User: What surface does this 79-residue minibinder cover on its target, an HU family DNA-binding protein from Phycisphaerae bacterium?

Target: MIRTKNDIIKQLTERHDLDSARARRVVTEVLNGIVEATLEHGRIEIRRFGTFKVCRRASRVARNPRTNEPLRLPPRYVLTFEPSERVSNKVSQRFPSPEPMTAIQEYSYASSE

Starting binder: SNSLASWPKKYLTLLNALAALYALVWALSPSEEERKEAEEFGEDLVESLAKTVGIKDKEEVRRAMRERYEEFYRELTGQ

Structure prediction before any mutation:
Amino acid sequence: MIRTKNDIIKQLTERHDLDSARARRVVTEVLNGIVEATLEHGRIEIRRFGTFKVCRRASRVARNPRTNEPLRLPPRYVLTFEPSERVSNKVSQRFPSPEPMTAIQEYSYASSE
Amino acid sequence: SNSLASWPKKYLTLLNALAALYALVWALSPSEEERKEAEEFGEDLVESLAKTVGIKDKEEVRRAMRERYEEFYRELTGQ
Repeated sequence: MIRTKNDIIKQLTERHDLDSARARRVVTEVLNGIVEATLEHGRIEIRRFGTFKVCRRASRVARNPRTNEPLRLPPRYVLTFEPSERVSNKVSQRFPSPEPMTAIQEYSYASSE
Repeated sequence: SNSLASWPKKYLTLLNALAALYALVWALSPSEEERKEAEEFGEDLVESLAKTVGIKDKEEVRRAMRERYEEFYRELTGQ
């Protein structure tokens, strides 16, 4: 199960003697504000944490199986997050080596289907 | 309050978000060591905000940040 904003609020209220409703409002302001600011400015760097960016994903090309003609799927904008080097190092320390991924299907650059 | 009225609206969203974030970090940083790290983070936020809005005078950015941070910190702590 994904741990979310409520998990953060619990930590704030338990560790720091903060009211749950107040903590919820401030946490919500942070999260919503970062999203809206990223939409307004395209890129927001928060040092020591990471960078939020609106990125254009290129159109995906697939082939029409009957004609073998390329089919262009439309591009889209997505919100991305790139962790800072400090955060990335923390991940590497907690998870020092991933297991090889089971090769079921390639989704990363799929031009089929 | 009124000092922020001179800021373009498009920058107020970022200012408020970063000030609220700083208030959270400060509330989570009760020890002297944690407060030192929080102060460094606060300067990082000022730098990030100044770069985004294109304001060279970092003291102006700090002042705006402090005004909003104090409001959020009072809301967060209830007193």

Advisor: It covers a largely hydrophobic helical face and the neighboring strand and loop. Binder helix 1 lies along the target from Leu12 and His16, past Val26, Val30 and Gly33, to His41. Helix 2 meets the target's Glu45 through Arg48, and helix 3 sits around its Arg25 and Val26. All structures and binding effects described here are computed, not measured.

User: Taking the starting binder as the template, what does A20L do?

Advisor: Predicted binding is far weaker. Binder Ala20, in helix 1, rests against target Glu29, whereas the leucine design has no reliable placement on the target. The helices may lie too close here for a larger side chain.

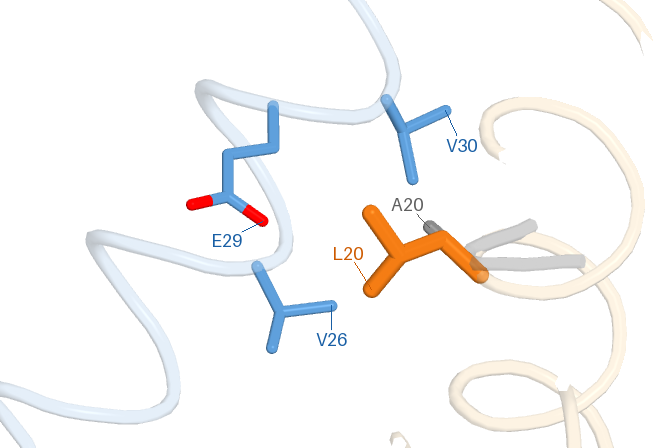
A20L with the old side chain in gray, the new one in orange, and target Val26, Glu29 and Val30 in blue. Each close-up shows one of several predicted models, with close polar atoms joined by dashes; only those that persist from model to model count as bonds in the text.

User: What about E40Q in helix 2?

Advisor: It is predicted to be neutral, so the template stays. Binder Glu40 only grazes target Arg48, and glutamine does the same. A charge this marginal to the interface probably contributes little.

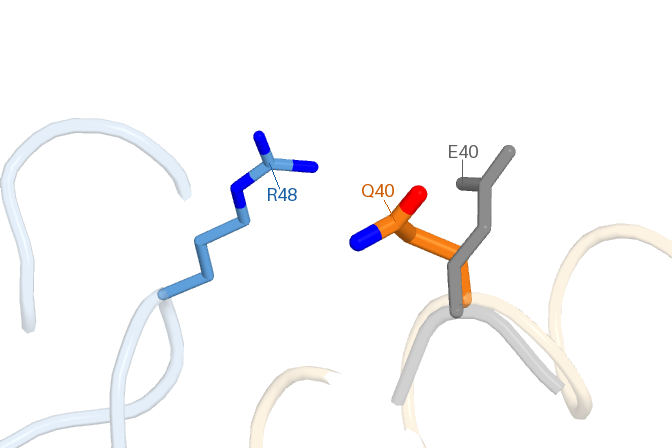
E40Q beside target Arg48.

User: And T77L in helix 3?

Advisor: Predicted affinity is about the same, and the mutation is not kept. Neither threonine nor leucine makes lasting contact with the target, so the added hydrophobic surface seems to have no partner. Binder Leu76 loses its contact with target Ala23 at no evident cost.

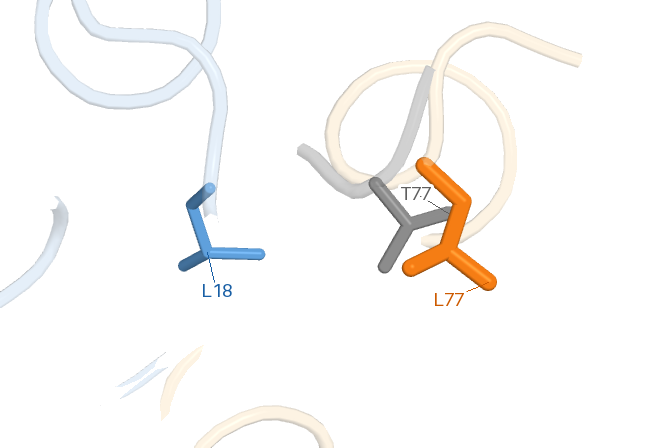
T77L with target Leu18.

User: How does L14E fare?

Advisor: This mutation is predicted to be deleterious. Binder Leu14, in helix 1, nestles against target Ala37 and Ile44. Glutamate keeps those contacts and adds a hydrogen bond to target His41, but brings its negative charge near target Glu40, while binder Thr52 loses contact with that histidine. Repulsion and the cost of burying a charge probably outweigh the new bond, and leucine stays.

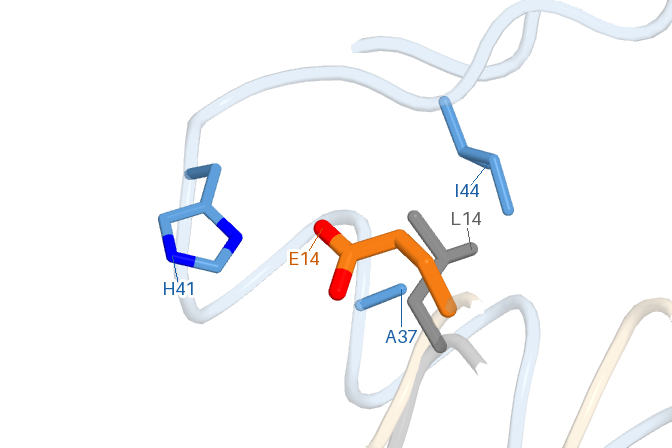
L14E among target Ala37, His41 and Ile44.

User: What happens with G78Y?

Advisor: Predicted binding is essentially unchanged. Binder Gly78, in the tail after helix 3, hardly reaches target Arg22. Tyrosine lies against that arginine, and binder Glu75 gains packing with target Arg25. The extra contacts bring no clear advantage, perhaps because they are at the rim, and the template keeps glycine.

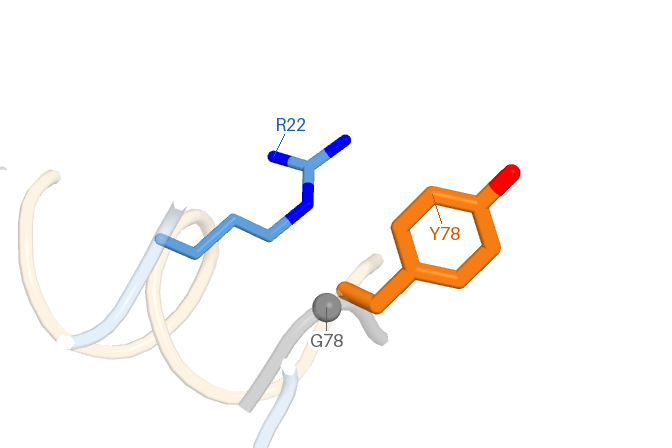
G78Y next to target Arg22.

User: What is the effect of A17V?

Advisor: It is predicted to be severely damaging. Binder Ala17, in helix 1, fits against target Gly33 and Ile34, and with valine no dependable bound arrangement emerges. Glycine has no side chain and lets another helix come very close, so even valine's modest branching may hold the helices apart.

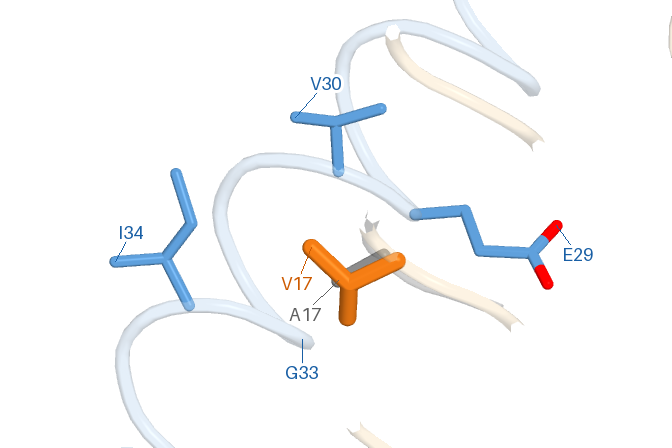
A17V facing target Glu29, Val30, Gly33 and Ile34.

User: And A20F?

Advisor: Predicted affinity is much lower. The contact of binder Ala20 with target Glu29 gives way to a complex that cannot be modelled with confidence. Aromatic phenylalanine and aliphatic leucine fare alike, which suggests that size is the problem. Alanine stays.

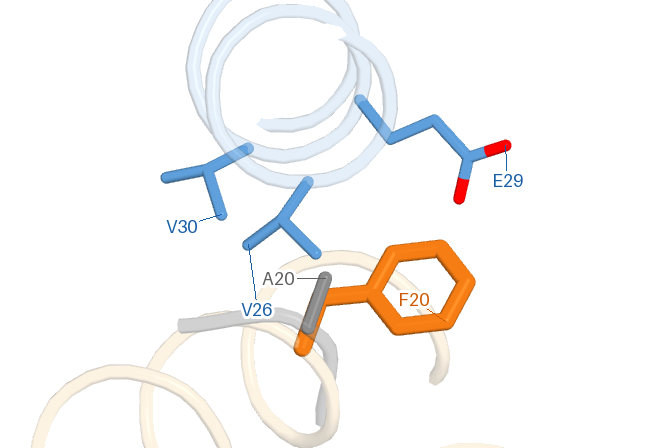
A20F facing target Val26, Glu29 and Val30.

User: What does A27V do?

Advisor: It is predicted to be beneficial, and this design becomes the template. Binder Ala27, late in helix 1, only brushes target His16 and Leu18, while valine settles against that leucine. Elsewhere, binder Glu75 gains contact with target Arg22, and binder Leu76 loses target Ala23. This alanine seems to have spare room beside it, which a larger hydrophobic group can fill.

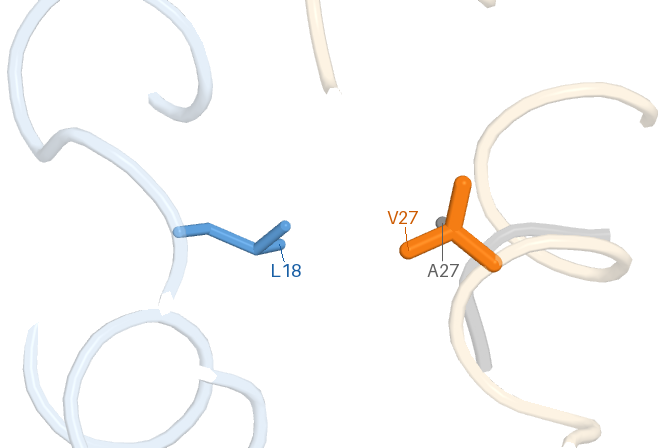
A27V beside target Leu18.

User: On that template, how does L76M do?

Advisor: Predicted binding is weaker, so leucine stays. Binder Leu76, in helix 3, leans on target Val26. Methionine keeps that contact and also reaches target Leu18, but binder Glu75 loses its own contact with Val26. The contacts offer no clear explanation, though flexible methionine may cost more to hold in place.

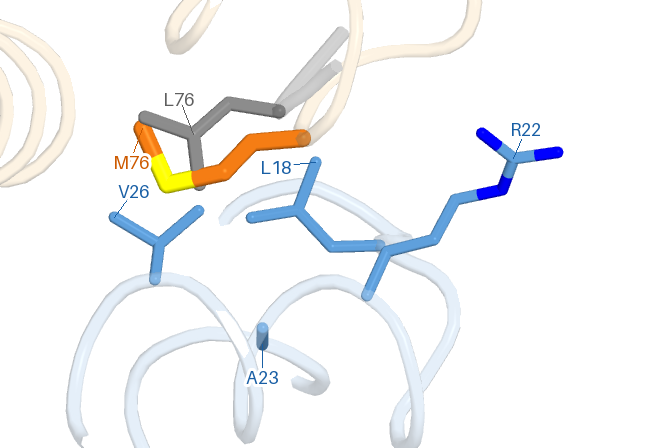
L76M among target Leu18, Arg22, Ala23 and Val26.

User: What about S48V?

Advisor: The mutation is predicted to be damaging and is dropped. Binder Ser48, in helix 2, forms hydrogen bonds to the backbone of target Glu45 and Arg47. Valine instead presses against target Glu45 and Ile46, and a salt bridge appears between binder Glu37 and target Arg86. Neither apparently makes up for covering polar backbone groups with a side chain that cannot bond to them.

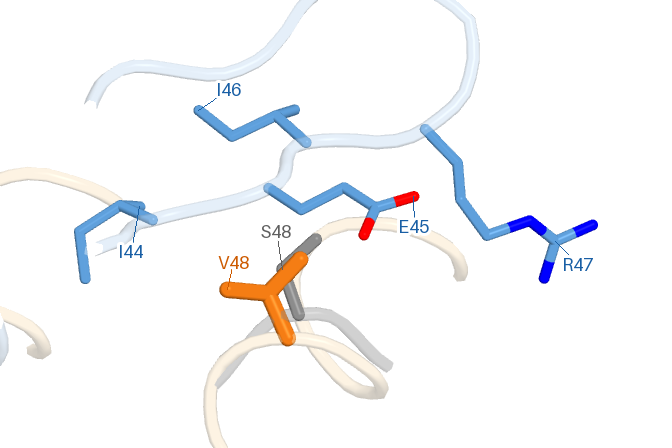
S48V along target Ile44, Glu45, Ile46 and Arg47.

User: And D44P?

Advisor: Predicted affinity is lower, and aspartate stays. Binder Asp44 lies against target Arg47 and Arg48 and forms salt bridges with them. Proline still touches these arginines but cannot pair with their charges. It may also distort helix 2, and this design cannot separate the two effects.

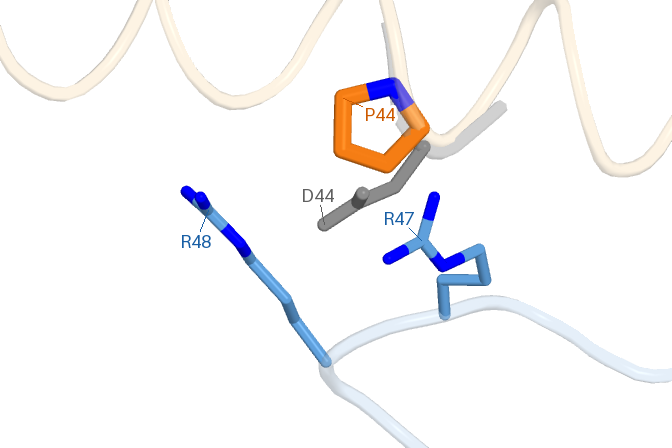
D44P beside target Arg47 and Arg48.

User: How does Y11D fare?

Advisor: Predicted binding is stronger, so Y11D joins A27V in the template. Binder Tyr11, early in helix 1, rests on target His41, which aspartate only skims. Binder Thr13 gains a hydrogen bond to target Glu40, while binder Thr13, Phe41 and Glu75 lose packing with target Gly33, Ile46 and Arg22, respectively. A small polar residue may suit this edge, but the contacts do not fully explain the gain.

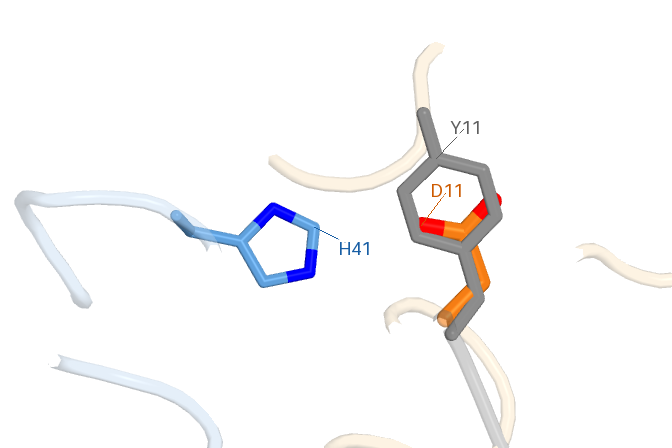
Y11D next to target His41.

User: What happens with E75Q?

Advisor: It is predicted to be tolerated, with no gain to carry forward. Binder Glu75, in helix 3, forms a salt bridge with target Arg25 and touches Val26. Glutamine makes only glancing contact with target Arg22 and Val26. Meanwhile, binder Glu40 pairs with target Arg48 and binder Phe41 regains target Ile46, so the lost bridge may be either minor or offset.

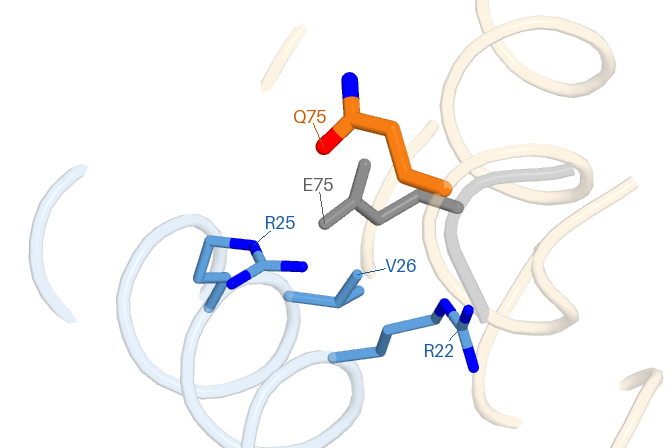
E75Q with target Arg22, Arg25 and Val26.

User: What does A17K do?

Advisor: It is predicted to be strongly deleterious, and alanine stays. Binder Ala17 sits directly over target Gly33, and the lysine design finds no convincing position on the target. As with valine, crowding is the likely cause, and burying a charge could add to it.

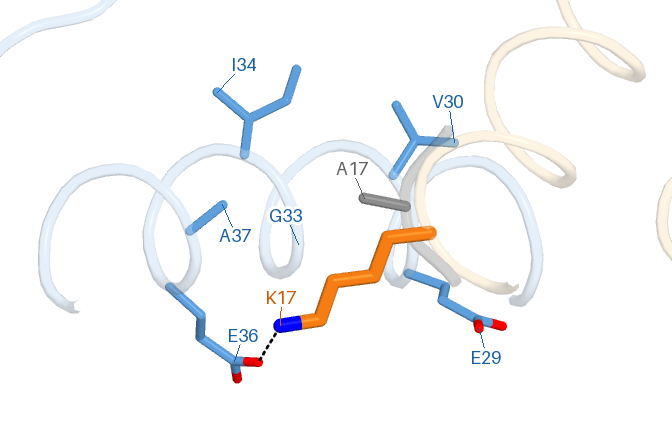
A17K facing target Glu29, Val30, Gly33, Ile34, Glu36 and Ala37.

User: And L28A?

Advisor: This mutation is predicted to be advantageous and enters the template. Binder Leu28, at the end of helix 1, contacts target Leu12 and His16, and alanine retains only the histidine. Binder Leu76 regains target Ala23, while binder Val27 loses target Leu18. Less bulk may let the binder settle more comfortably, although the contacts alone do not account for the result.

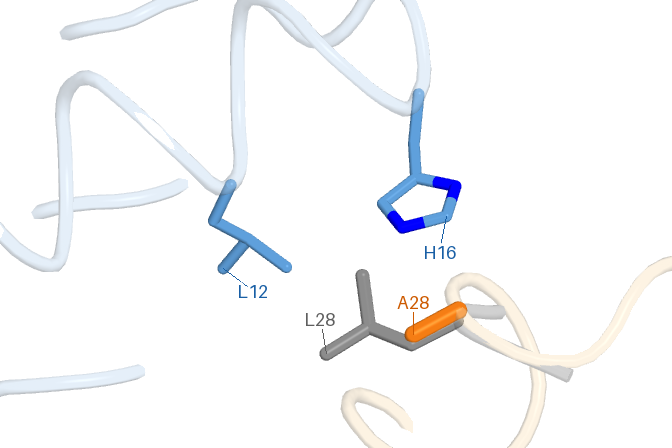
L28A beside target Leu12 and His16.

User: What is the effect of E75R?

Advisor: Predicted affinity holds about level, so the template is unchanged. Binder Glu75 pairs with target Arg25 and touches Val26, whereas arginine forms a salt bridge with target Glu29. Binder Ala20 loses contact with that glutamate, and binder Thr13 gains packing with target Glu40. The target offers both charges here, and since glutamine is also tolerated, neither bridge appears essential.

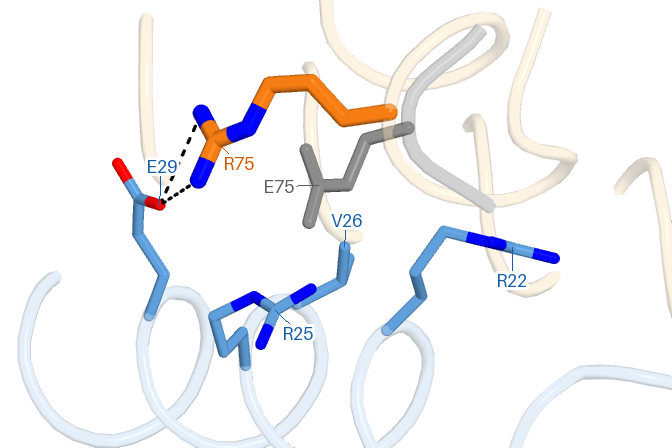
E75R with target Arg22, Arg25, Val26 and Glu29.

User: How about S48N?

Advisor: It is predicted to be neutral and is not adopted. Asparagine keeps serine's hydrogen bond to the backbone of target Glu45, but not the bond to Arg47. Binder Leu21 gains target Ile46, while binder Asp44 loses packing with target Arg48 and binder Glu47 disengages from target Arg47. Set beside valine, this suggests that bonding to the strand's backbone is what matters here.

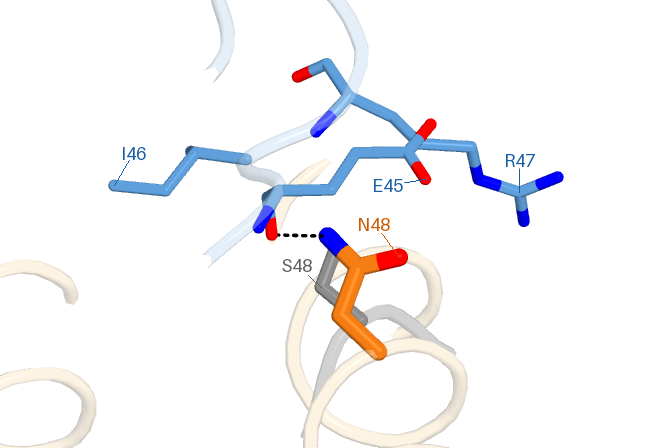
S48N along target Glu45, Ile46 and Arg47.

User: And E47D?

Advisor: Predicted binding is much the same, and glutamate stays. At binder position 47, in helix 2, either acid lies against target Arg47 and forms a salt bridge with it. The long, flexible arginine can probably accommodate the shorter partner.

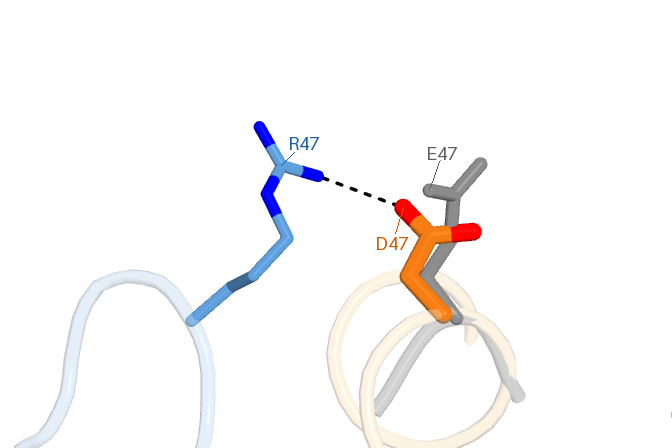
E47D beside target Arg47.

User: Which design comes out best overall?

Advisor: The one carrying Y11D+A27V+L28A. Its predicted binding is far stronger than that of the starting binder, and its interface is modelled with confidence. In this complex, binder Asp11 forms a hydrogen bond with target His41.

Its sequence: SNSLASWPKKDLTLLNALAALYALVWVASPSEEERKEAEEFGEDLVESLAKTVGIKDKEEVRRAMRERYEEFYRELTGQ

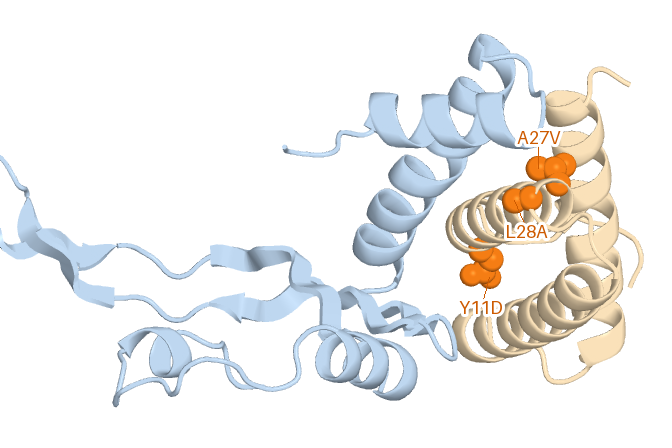
The whole final complex, with the target in pale blue, the binder in pale orange and the side chains of Y11D+A27V+L28A as orange spheres.

User: So what does this target want from a binder?

Advisor: The predictions favor a closely fitting hydrophobic helix. Binder Leu14 covers target Ala37 and Ile44, and binder Leu18, Leu21 and Leu24 cover target Ile46, Val30, Val26 and Val27, though no mutation tests those three leucines. Between them, binder positions 17 and 20 favor alanine. Toward the ends of that helix, aspartate is favored at 11, valine at 27 and alanine at 28.

In helix 2, the predictions favor aspartate at binder position 44, facing target Arg47 and Arg48, and a hydrogen-bonding side chain such as serine or asparagine at 48. Either acid serves at 47. In helix 3, binder Phe72 and Leu76 cover target Val26, with leucine preferred to methionine at 76. Binder positions 40, 75, 77 and 78 accept the substitutions tried without a clear gain.

Above all, the predictions argue against added bulk at binder positions 17 and 20. They also disfavor a negative charge at 14, proline at 44 and a nonpolar side chain like valine at 48.